# Substitutions in an antibody Fv against a bacterial cyclase

The target is a bacterial cyclase: MPVMMVKHKVADFKQWKEVFDSMNETRRGYGWTAHEVYQDAGDPNTVTIVNHMKDIQRAKEYGTSDVLRSGMAKAGVVSAPEILFLNDAEFKEY

The starting heavy and light variable domains, each numbered sequentially: VH: EVQLVESGGGLVQPGGSLRLSCAASGFKFGKYQMSWVRQAPGKGLEWVANIDLFGDKTYYLDSLKGRFTISRDNAKNSLYLQMNSLRAEDTAVYYCARDPIWSGGSLDPWGQGTLVTVSS VL: DIQMTQSPSSLSASVGDRVTITCRASQGDPYLLAWYQQKPGKAPKLLLYAADRLQSGVPSRFSGSGSGTDFTLTISSLQPEDFATYYCQQYLNGRLTFGQGTKVEIK

Computed backbone of the complex, before any changes:
């Protein structure tokens, strides 16, 4: 299943996270199924998001939408996102 | 240093054509949407056209659709505006401007502009 | 279709005055509204984005407010270098719309 990894800097993680969470229903509507949020160990305002989706076309529609553009501005994203499209190969617990 | 430099303006007769270029430097051009905005002498700003990151979607001021074509070449860090069937009312300074998508719908920076004069 | 209406179309004020410019957008998202300054013979300069966020390098005397359809740009203490024309701008579905501009003249 495709995964989209996004890395960018934010002005303030807490404010970013509040806006990010407020968009959960919007992301579900575009076919997103889950997310994982990580903070850089040395900089809590550098954020990596791993997004799980069923449909890459709908992910692209979200990526070009006004709702995402508005959400990024509202949340205080301050750098160009680094984006990777990945396939899962393995998840294993020990 | 982020820079945008327009070129290709000049004097052209009604019905003629011009191709404007915008050379980008100091940033990763392919990560940004781009716009053309024009300003007739003594008048306000008027948006002309917008193009997404890869040139897949383009948008135009309705009155210009069919006459103007926006395009980009990400390998050359360049934005273009092909203007056909030019009219006197197309006389303006033409600016290219960068759209850092994550800041909403704002444009930053702008180039210095290139003057297009349509006159017989 | 977005209609953008700025008010006033021009004003004169003295150095130190508080100046307020308003912009009404017929539709759109306040986080997709920007303000620009343009001095004669120069390209426009971004002042504010997302209605009230100050662009880097812009003096703190500039501020924005508003939501929905009504937005305000305020200059808290007008300086000689603030002589310029100001534009609001809305983004919607790949299209940009500018207000007609407000010319600020220093007395």
């Amino acid at each position: 299943m495709p995964v989209m990894m996004v890395k960018h800097k934010v002005a303030d993680f807490k404010q970013w996270k509040e806006v990010f969470d407020s968009m959960n229903e919007t992301r579900r509507g575009y076919g997103w199924t889950a997310h994982e949020v990580y903070q850089d160990a040395g900089d809590p305002n550098t954020v990596t998001i791993v997004n799980h989706m069923k449909d890459i076309q709908r992910a692209k529609e979200y990526g070009t939408s006004d709702v995402l553009r508005s959400g990024m501005a509202k949340a205080g994203v301050v750098s160009a996102p680094e984006i990777l499209f990945l396939n899962d190969a393995e998840f294993k617990e020990y | 240093e982020v820079q945008l430099v327009e070129s290709g303006g000049g004097l052209v007769q009604p019905g003629g054509s011009l191709r404007l270029s915008c050379a980008a430097s100091g940033f990763k051009f392919g990560k940004y949407q781009m716009s053309w905005v024009r300003q007739a002498p003594g008048k306000g700003l008027e948006w002309v056209a917008n193009i997404d990151l890869f040139g897949d979607k383009t948008y135009y001021l309705d009155s210009l659709k069919g006459r103007f074509t926006i395009s980009r070449d990400n390998a050359k860090n360049s934005l273009y505006l092909q203007m056909n069937s030019l009219r006197a009312e197309d006389t303006a300074v033409y600016y290219c401007a960068r759209d850092p998508i994550w800041s909403g719908g704002s444009l930053d920076p702008w180039g210095q502009g290139t003057l297009v004069t349509v006159s017989s | 279709d977005i209609q953008m209406t700025q008010s006033p179309s021009s004003l004169s004020a003295s150095v130190g005055d508080r100046v307020t410019i308003t912009c009404r957008a017929s539709q759109g998202d306040p986080y997709l509204l920007a303000w620009y300054q343009q001095k004669p013979g120069k390209a426009p300069k971004l002042l504010l984005y997302a209605a009230d966020r100050l662009q880097s390098g812009v003096p703190s005397r500039f501020s924005g407010s508003g939501s929905g359809t009504d937005f305000t740009l305020t200059i808290s203490s007008l300086q000689p270098e603030d002589f310029a024309t100001y534009y609001c701008q809305q983004y919607l579905n790949g299209r940009l719309t500018f207000g007609q501009g407000t010319k600020v003249e220093i007395k």

All structures here are computed, so read every effect on binding as a prediction, not a measurement.

## Light Y91->W

Would light Y91->W, in CDR-L3, impair recognition of the target? No, recognition is predicted to improve. The tyrosine packs against target D66 and R69 and hydrogen-bonds to R69, while tryptophan keeps only the R69 packing.

The gain may lie elsewhere: heavy F54 now meets target F85, heavy D56 forms a salt bridge with target K60, and heavy Y59 hydrogen-bonds to target T64. Perhaps the larger ring reseats the antibody. This mutant becomes the template, the best design so far.

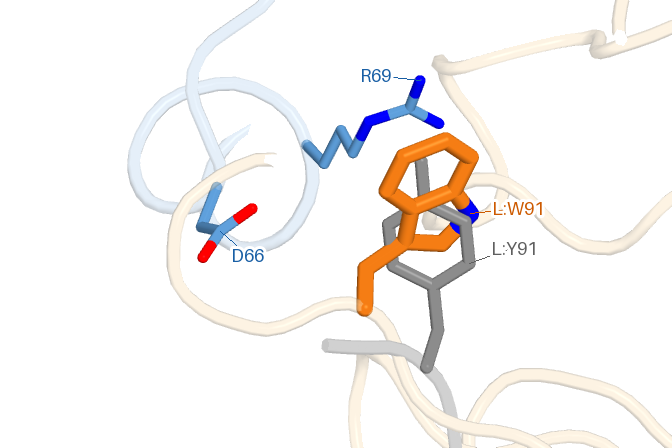
Light Y91->W beside target D66 and R69, with the old side chain gray, the new one orange and target residues blue. Dashes in these pictures mark polar contacts in a single prediction; a bond that most other predictions lack is treated as absent in the text.

## Heavy W102->P

Tell me, does heavy W102->P gain or lose affinity? It loses a great deal of predicted affinity, and the template stays. This CDR-H3 tryptophan lies against target M72 and V77 through P81, with a backbone hydrogen bond to target A73. Proline lacks both the broad ring and a backbone NH, which may be why no reliable complex emerges.

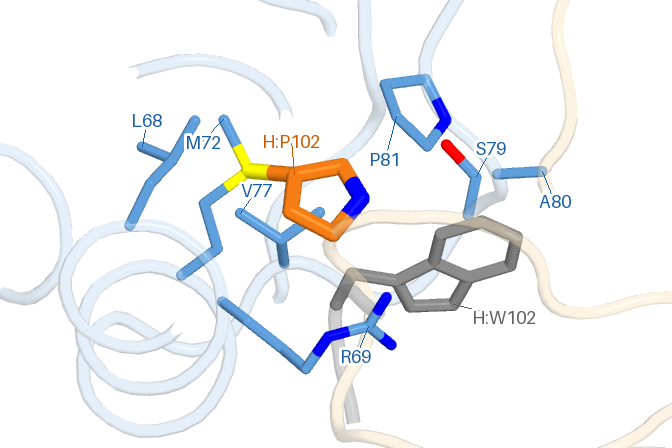
Heavy W102->P with target L68, R69, M72, V77 and S79 through P81.

## Heavy Y32->K and light D29->R

Is the mutant with heavy Y32->K and light D29->R a stronger binder? No, it is predicted to be far weaker and is set aside. In the template, heavy Y32 in CDR-H1 rests on target A80, and light D29 in CDR-L1 hydrogen-bonds to target S70. The mutant's placement is uncertain. Added positive charge may suit this lysine- and arginine-bearing surface poorly, but either substitution could be responsible.

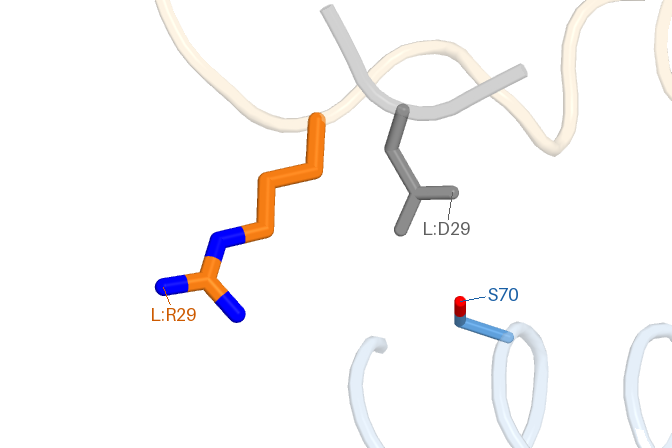
Light D29->R near target S70, overlaid on the template's pose.

## Heavy G104->L and light N93->Q

Suppose I say heavy G104->L with light N93->Q impairs recognition. True? True, and severely, by prediction, so we keep the template. Heavy G104 in CDR-H3 only grazes target R69 and A73, while the backbone of light N93 in CDR-L3 hydrogen-bonds to target D66. The mutant cannot be placed with confidence. Leucine may crowd the target helix, though glutamine could also disturb its own loop.

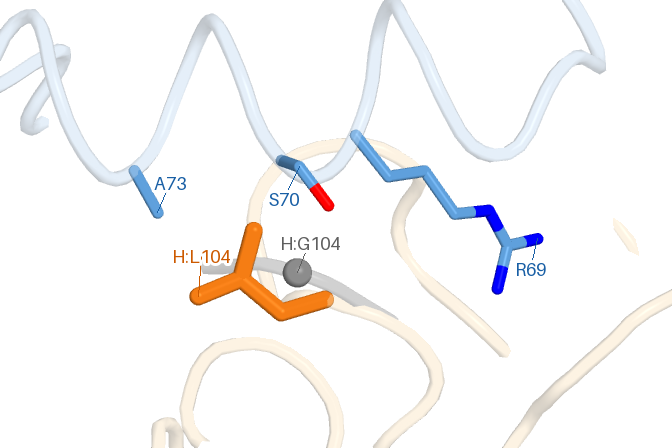
Heavy G104->L with target R69, S70 and A73.

## Heavy G104->L and light L92->Y

Does affinity rise or fall when heavy G104->L comes with light L92->Y? Predicted affinity falls sharply, and the template stands. Light L92 in CDR-L3 just brushes target D66, and with both side chains enlarged there is no dependable binding arrangement. The shared leucine suggests that heavy position 104 has little room, although it is never tested alone.

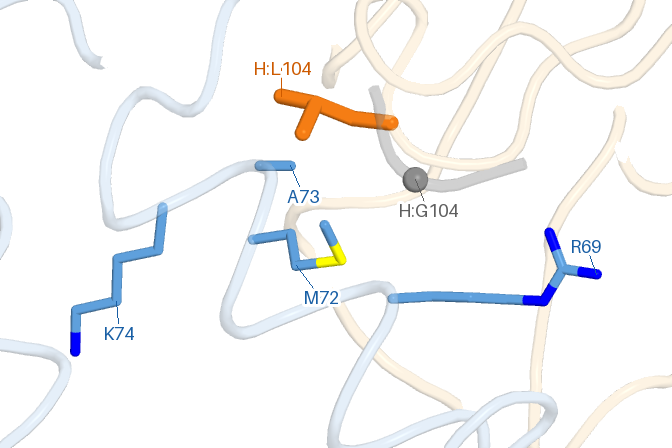
Heavy G104->L superposed on the template's pose, near target R69, M72, A73 and K74.

## Light Y31->W

Does light Y31->W make a stronger binder? No, the modeled binding is weaker, and tyrosine stays. At this CDR-L1 position both rings pack against target S70, A73 and K74, so the contacts do not explain the loss.

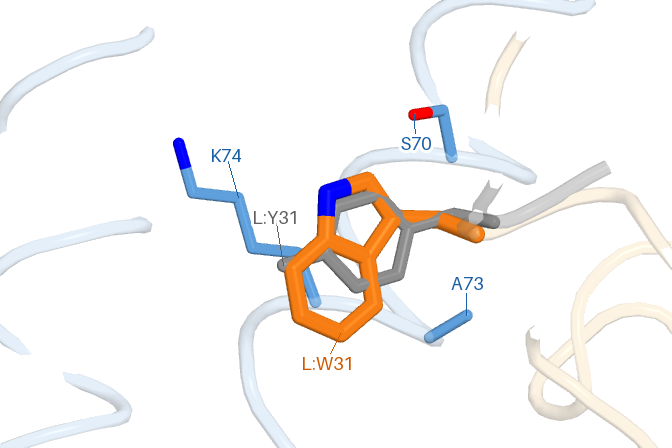
Light Y31->W against target S70, A73 and K74.

## Heavy N50->F and light D29->G

Heavy N50->F with light D29->G would impair recognition: true or false? True, the predicted loss is large, and neither is kept. Heavy N50 in CDR-H2 hardly reaches target R69, whereas phenylalanine packs on target T64. Heavy K31 also picks up target E82, but glycine gives up light D29's hydrogen bond to target S70. That lost bond or the bulky new ring may outweigh the added packing.

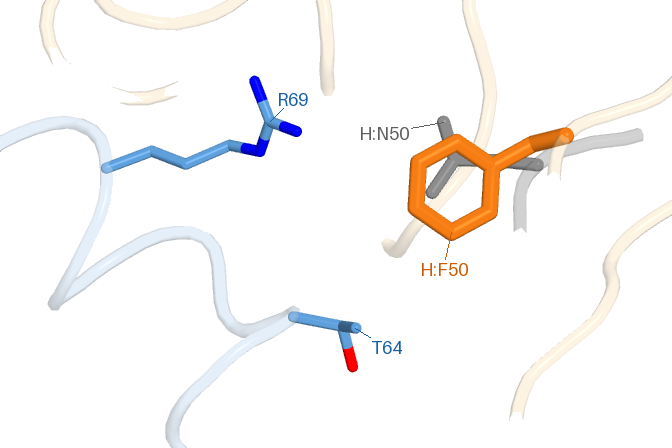
Heavy N50->F with target T64 and R69.

## Light L32->I

Would you expect light L32->I to gain or lose affinity? It loses predicted affinity, so leucine remains. This CDR-L1 leucine packs against target R69 and S70, but isoleucine holds only S70. Branching closer to the backbone probably shortens its reach toward the arginine.

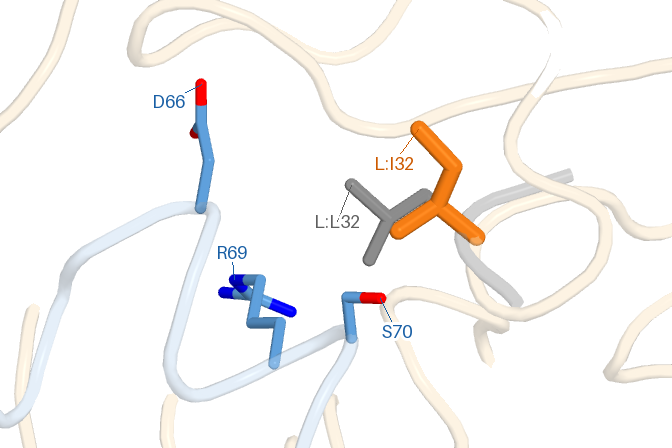
Light L32->I near target D66, R69 and S70.

## Heavy I101->E and light D29->H

Do heavy I101->E and light D29->H strengthen binding? No, the prediction is much weaker binding, and the template holds. Heavy I101 in CDR-H3 packs on target R69 and M72, and light D29 bonds to target S70; the mutant has no trustworthy fit. Glutamate might seem a partner for arginine, but burying a charge beside methionine is likely costly. Losing the aspartate could matter too.

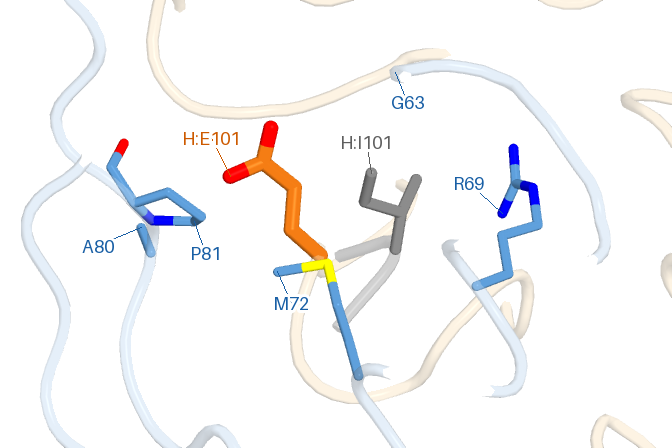
Heavy I101->E laid onto the template's pose, with target G63, R69, M72, A80 and P81.

## Light Y31->F

Is it true that light Y31->F impairs recognition? Yes, according to the prediction, and we retain tyrosine. Phenylalanine still packs on target A73 and K74 but loses S70. Only the hydroxyl has gone, so it probably helps seat the ring beside that polar serine.

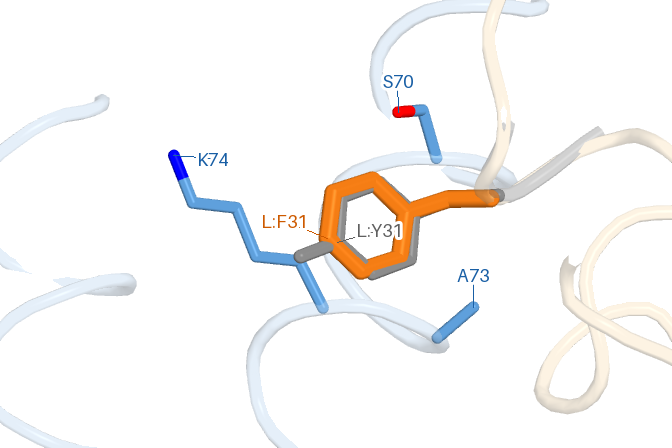
Light Y31->F with target S70, A73 and K74.

## Light L32->P

Is affinity gained or lost with light L32->P? Much is lost in the prediction, leaving the template in place. Where leucine lies against target R69 and S70, proline yields no convincing complex. Its rigid ring may distort CDR-L1 as well as removing that packing.

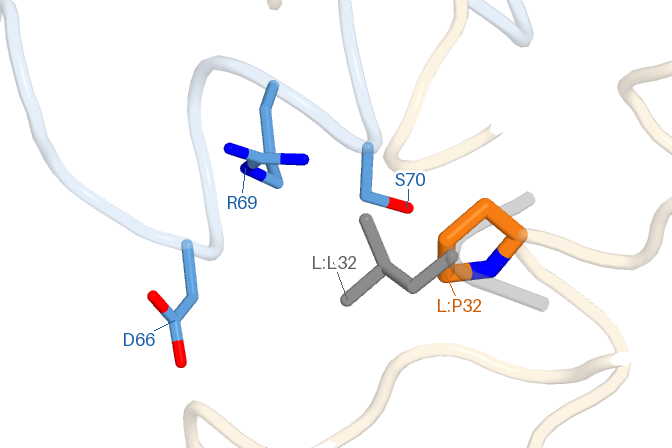
Light L32->P beside target D66, R69 and S70.

## Heavy P100->Q and light W91->Y

Is heavy P100->Q with light W91->Y a stronger binder? No, it is computed to be far weaker and is dropped. Neither residue at heavy position 100, in CDR-H3, makes lasting contact with the target. Tyrosine adds back its packing on target D66 and hydrogen bond to R69, and light L32 reaches D66 too, but heavy Y59 loses its bond to target T64.

This reverses the earlier predicted gain at light position 91. Removing proline may also loosen CDR-H3.

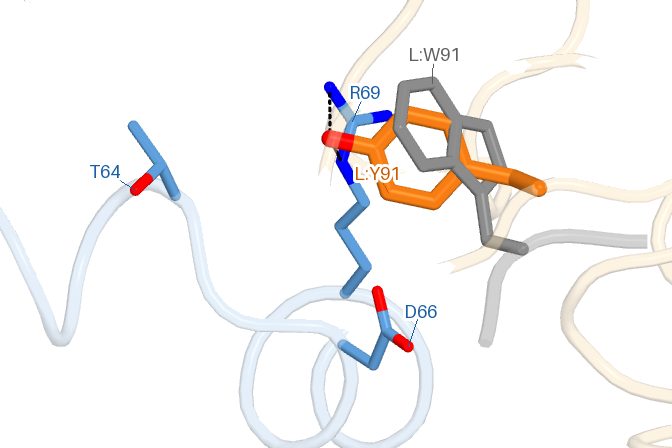
Light W91->Y with target T64, D66 and R69.

## Light Y31->S

Say light Y31->S impairs recognition. Do you agree? The prediction does: the loss is severe, and the template is unchanged. Without the ring that covers target S70, A73 and K74, the antibody cannot be reliably positioned. Since the other aromatics cost less, the ring seems essential, with tyrosine the best fit.

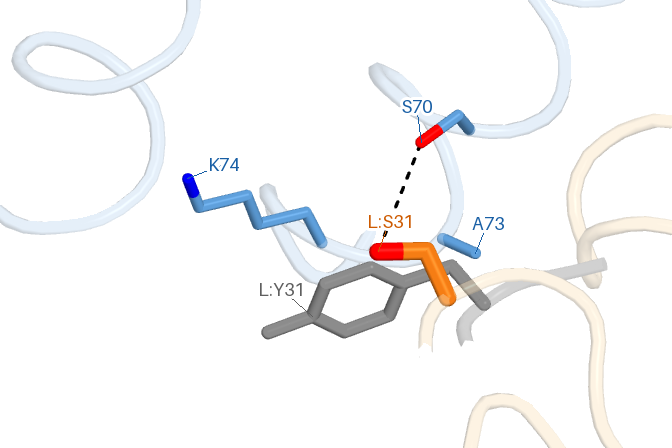
Light Y31->S near target S70, A73 and K74.

## Light L32->G

Does light L32->G gain affinity or lose it? It is predicted to lose affinity, so leucine stays. Glycine gives up the packing on target R69 and S70. Farther away, the heavy D56 salt bridge to target K60 and the heavy Y59 bond to target T64 disappear. Leucine may therefore help set the angle of the whole Fv.

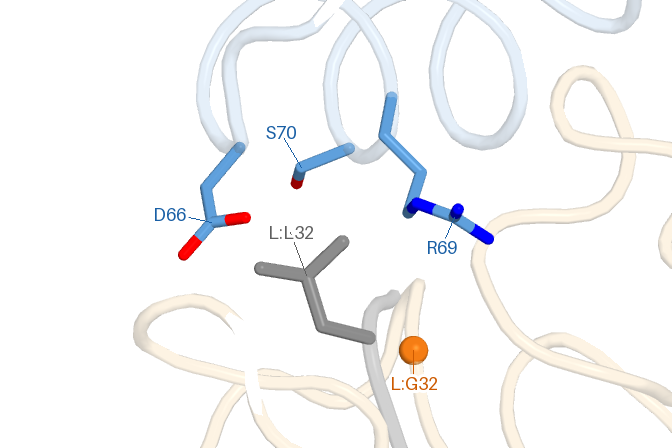
Light L32->G with target D66, R69 and S70.

## Heavy D56->E and heavy I101->F

Does the mutant with heavy D56->E and heavy I101->F bind more strongly? Yes, it is predicted to, and it becomes the template. In CDR-H2, glutamate keeps the salt bridge to target K60, though not aspartate's packing against it. In CDR-H3, phenylalanine retains isoleucine's contacts with target R69 and M72 and extends to G63, T64 and L68. Broader hydrophobic packing is a plausible cause, but neither substitution is tested alone.

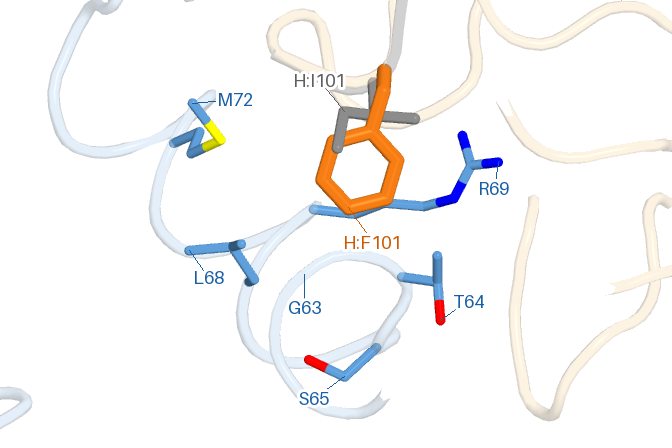
Heavy I101->F among target G63, T64, S65, L68, R69 and M72.

## Heavy N50->Q and light Y31->W

Would heavy N50->Q with light Y31->W impair recognition? It would, by prediction, and neither is adopted. Glutamine, like asparagine, only skims target R69, and tryptophan covers target S70, A73 and K74 as tyrosine does. However, heavy F54 leaves target F85, and heavy Y59 loses its bond to the target T64 backbone. Tryptophan alone was unfavorable earlier, so glutamine need not be the cause.

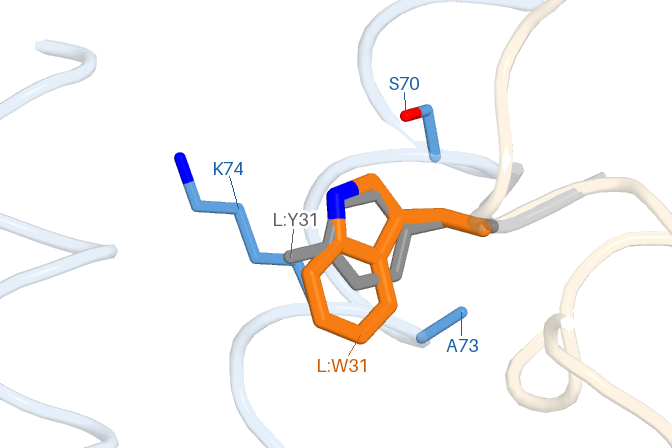
Light Y31->W beside target S70, A73 and K74.

## Heavy K31->Y

Tell me, does heavy K31->Y gain or lose affinity? It gains predicted affinity and becomes the template. In CDR-H1, lysine packs on target A80, while tyrosine reaches both A80 and E82. A flat ring probably covers this junction of loop and strand better than a flexible chain.

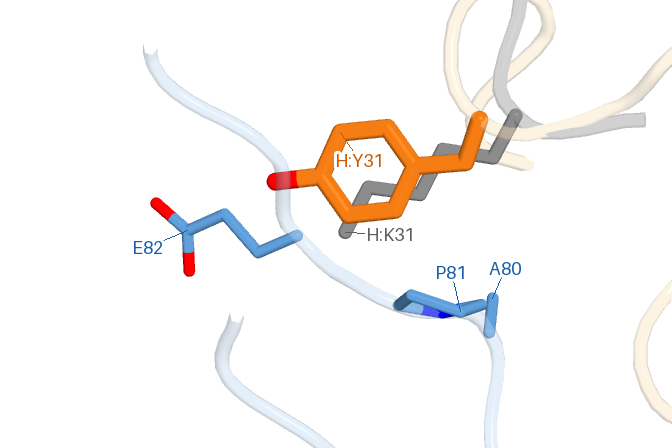
Heavy K31->Y with target A80, P81 and E82.

## What the cyclase wants from a binder

The best design carries heavy K31->Y, D56->E and I101->F with light Y91->W. It has a confidently modeled interface and is predicted to bind far better than the start.

Its sequence is: VH: EVQLVESGGGLVQPGGSLRLSCAASGFKFGYYQMSWVRQAPGKGLEWVANIDLFGEKTYYLDSLKGRFTISRDNAKNSLYLQMNSLRAEDTAVYYCARDPFWSGGSLDPWGQGTLVTVSS VL: DIQMTQSPSSLSASVGDRVTITCRASQGDPYLLAWYQQKPGKAPKLLLYAADRLQSGVPSRFSGSGSGTDFTLTISSLQPEDFATYYCQQWLNGRLTFGQGTKVEIK

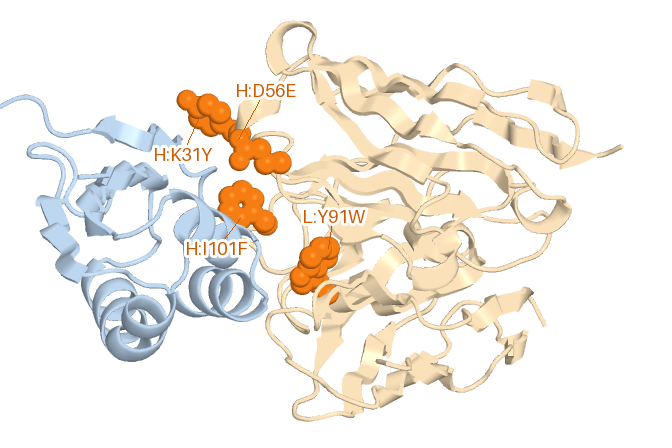
The final complex, with the target pale blue, the binder pale orange and side chains that differ from the start as orange spheres.

The predictions favor aromatic coverage of target M72 and V77 through E82, supplied by heavy W102, F101, Y31 and Y32. Along the neighboring helix they favor tyrosine at light 31, leucine at light 32 and tryptophan at light 91.

Polar partners complete the modeled interface. Target R69 takes a salt bridge from heavy D99 and hydrogen bonds from heavy Q33 and the G104 backbone, while CDR-L3 hydrogen-bonds to target D66. In CDR-H2, acidic heavy E56 pairs with target K60, heavy F54 meets target F85, and heavy Y59 bonds to target T64.

The predictions disfavor proline at heavy 102 or light 32, and small residues at light 31 or 32. On the weaker evidence of paired substitutions, they also argue against bulk at heavy 104, charge at heavy 101, and replacing light D29, heavy N50 or heavy P100.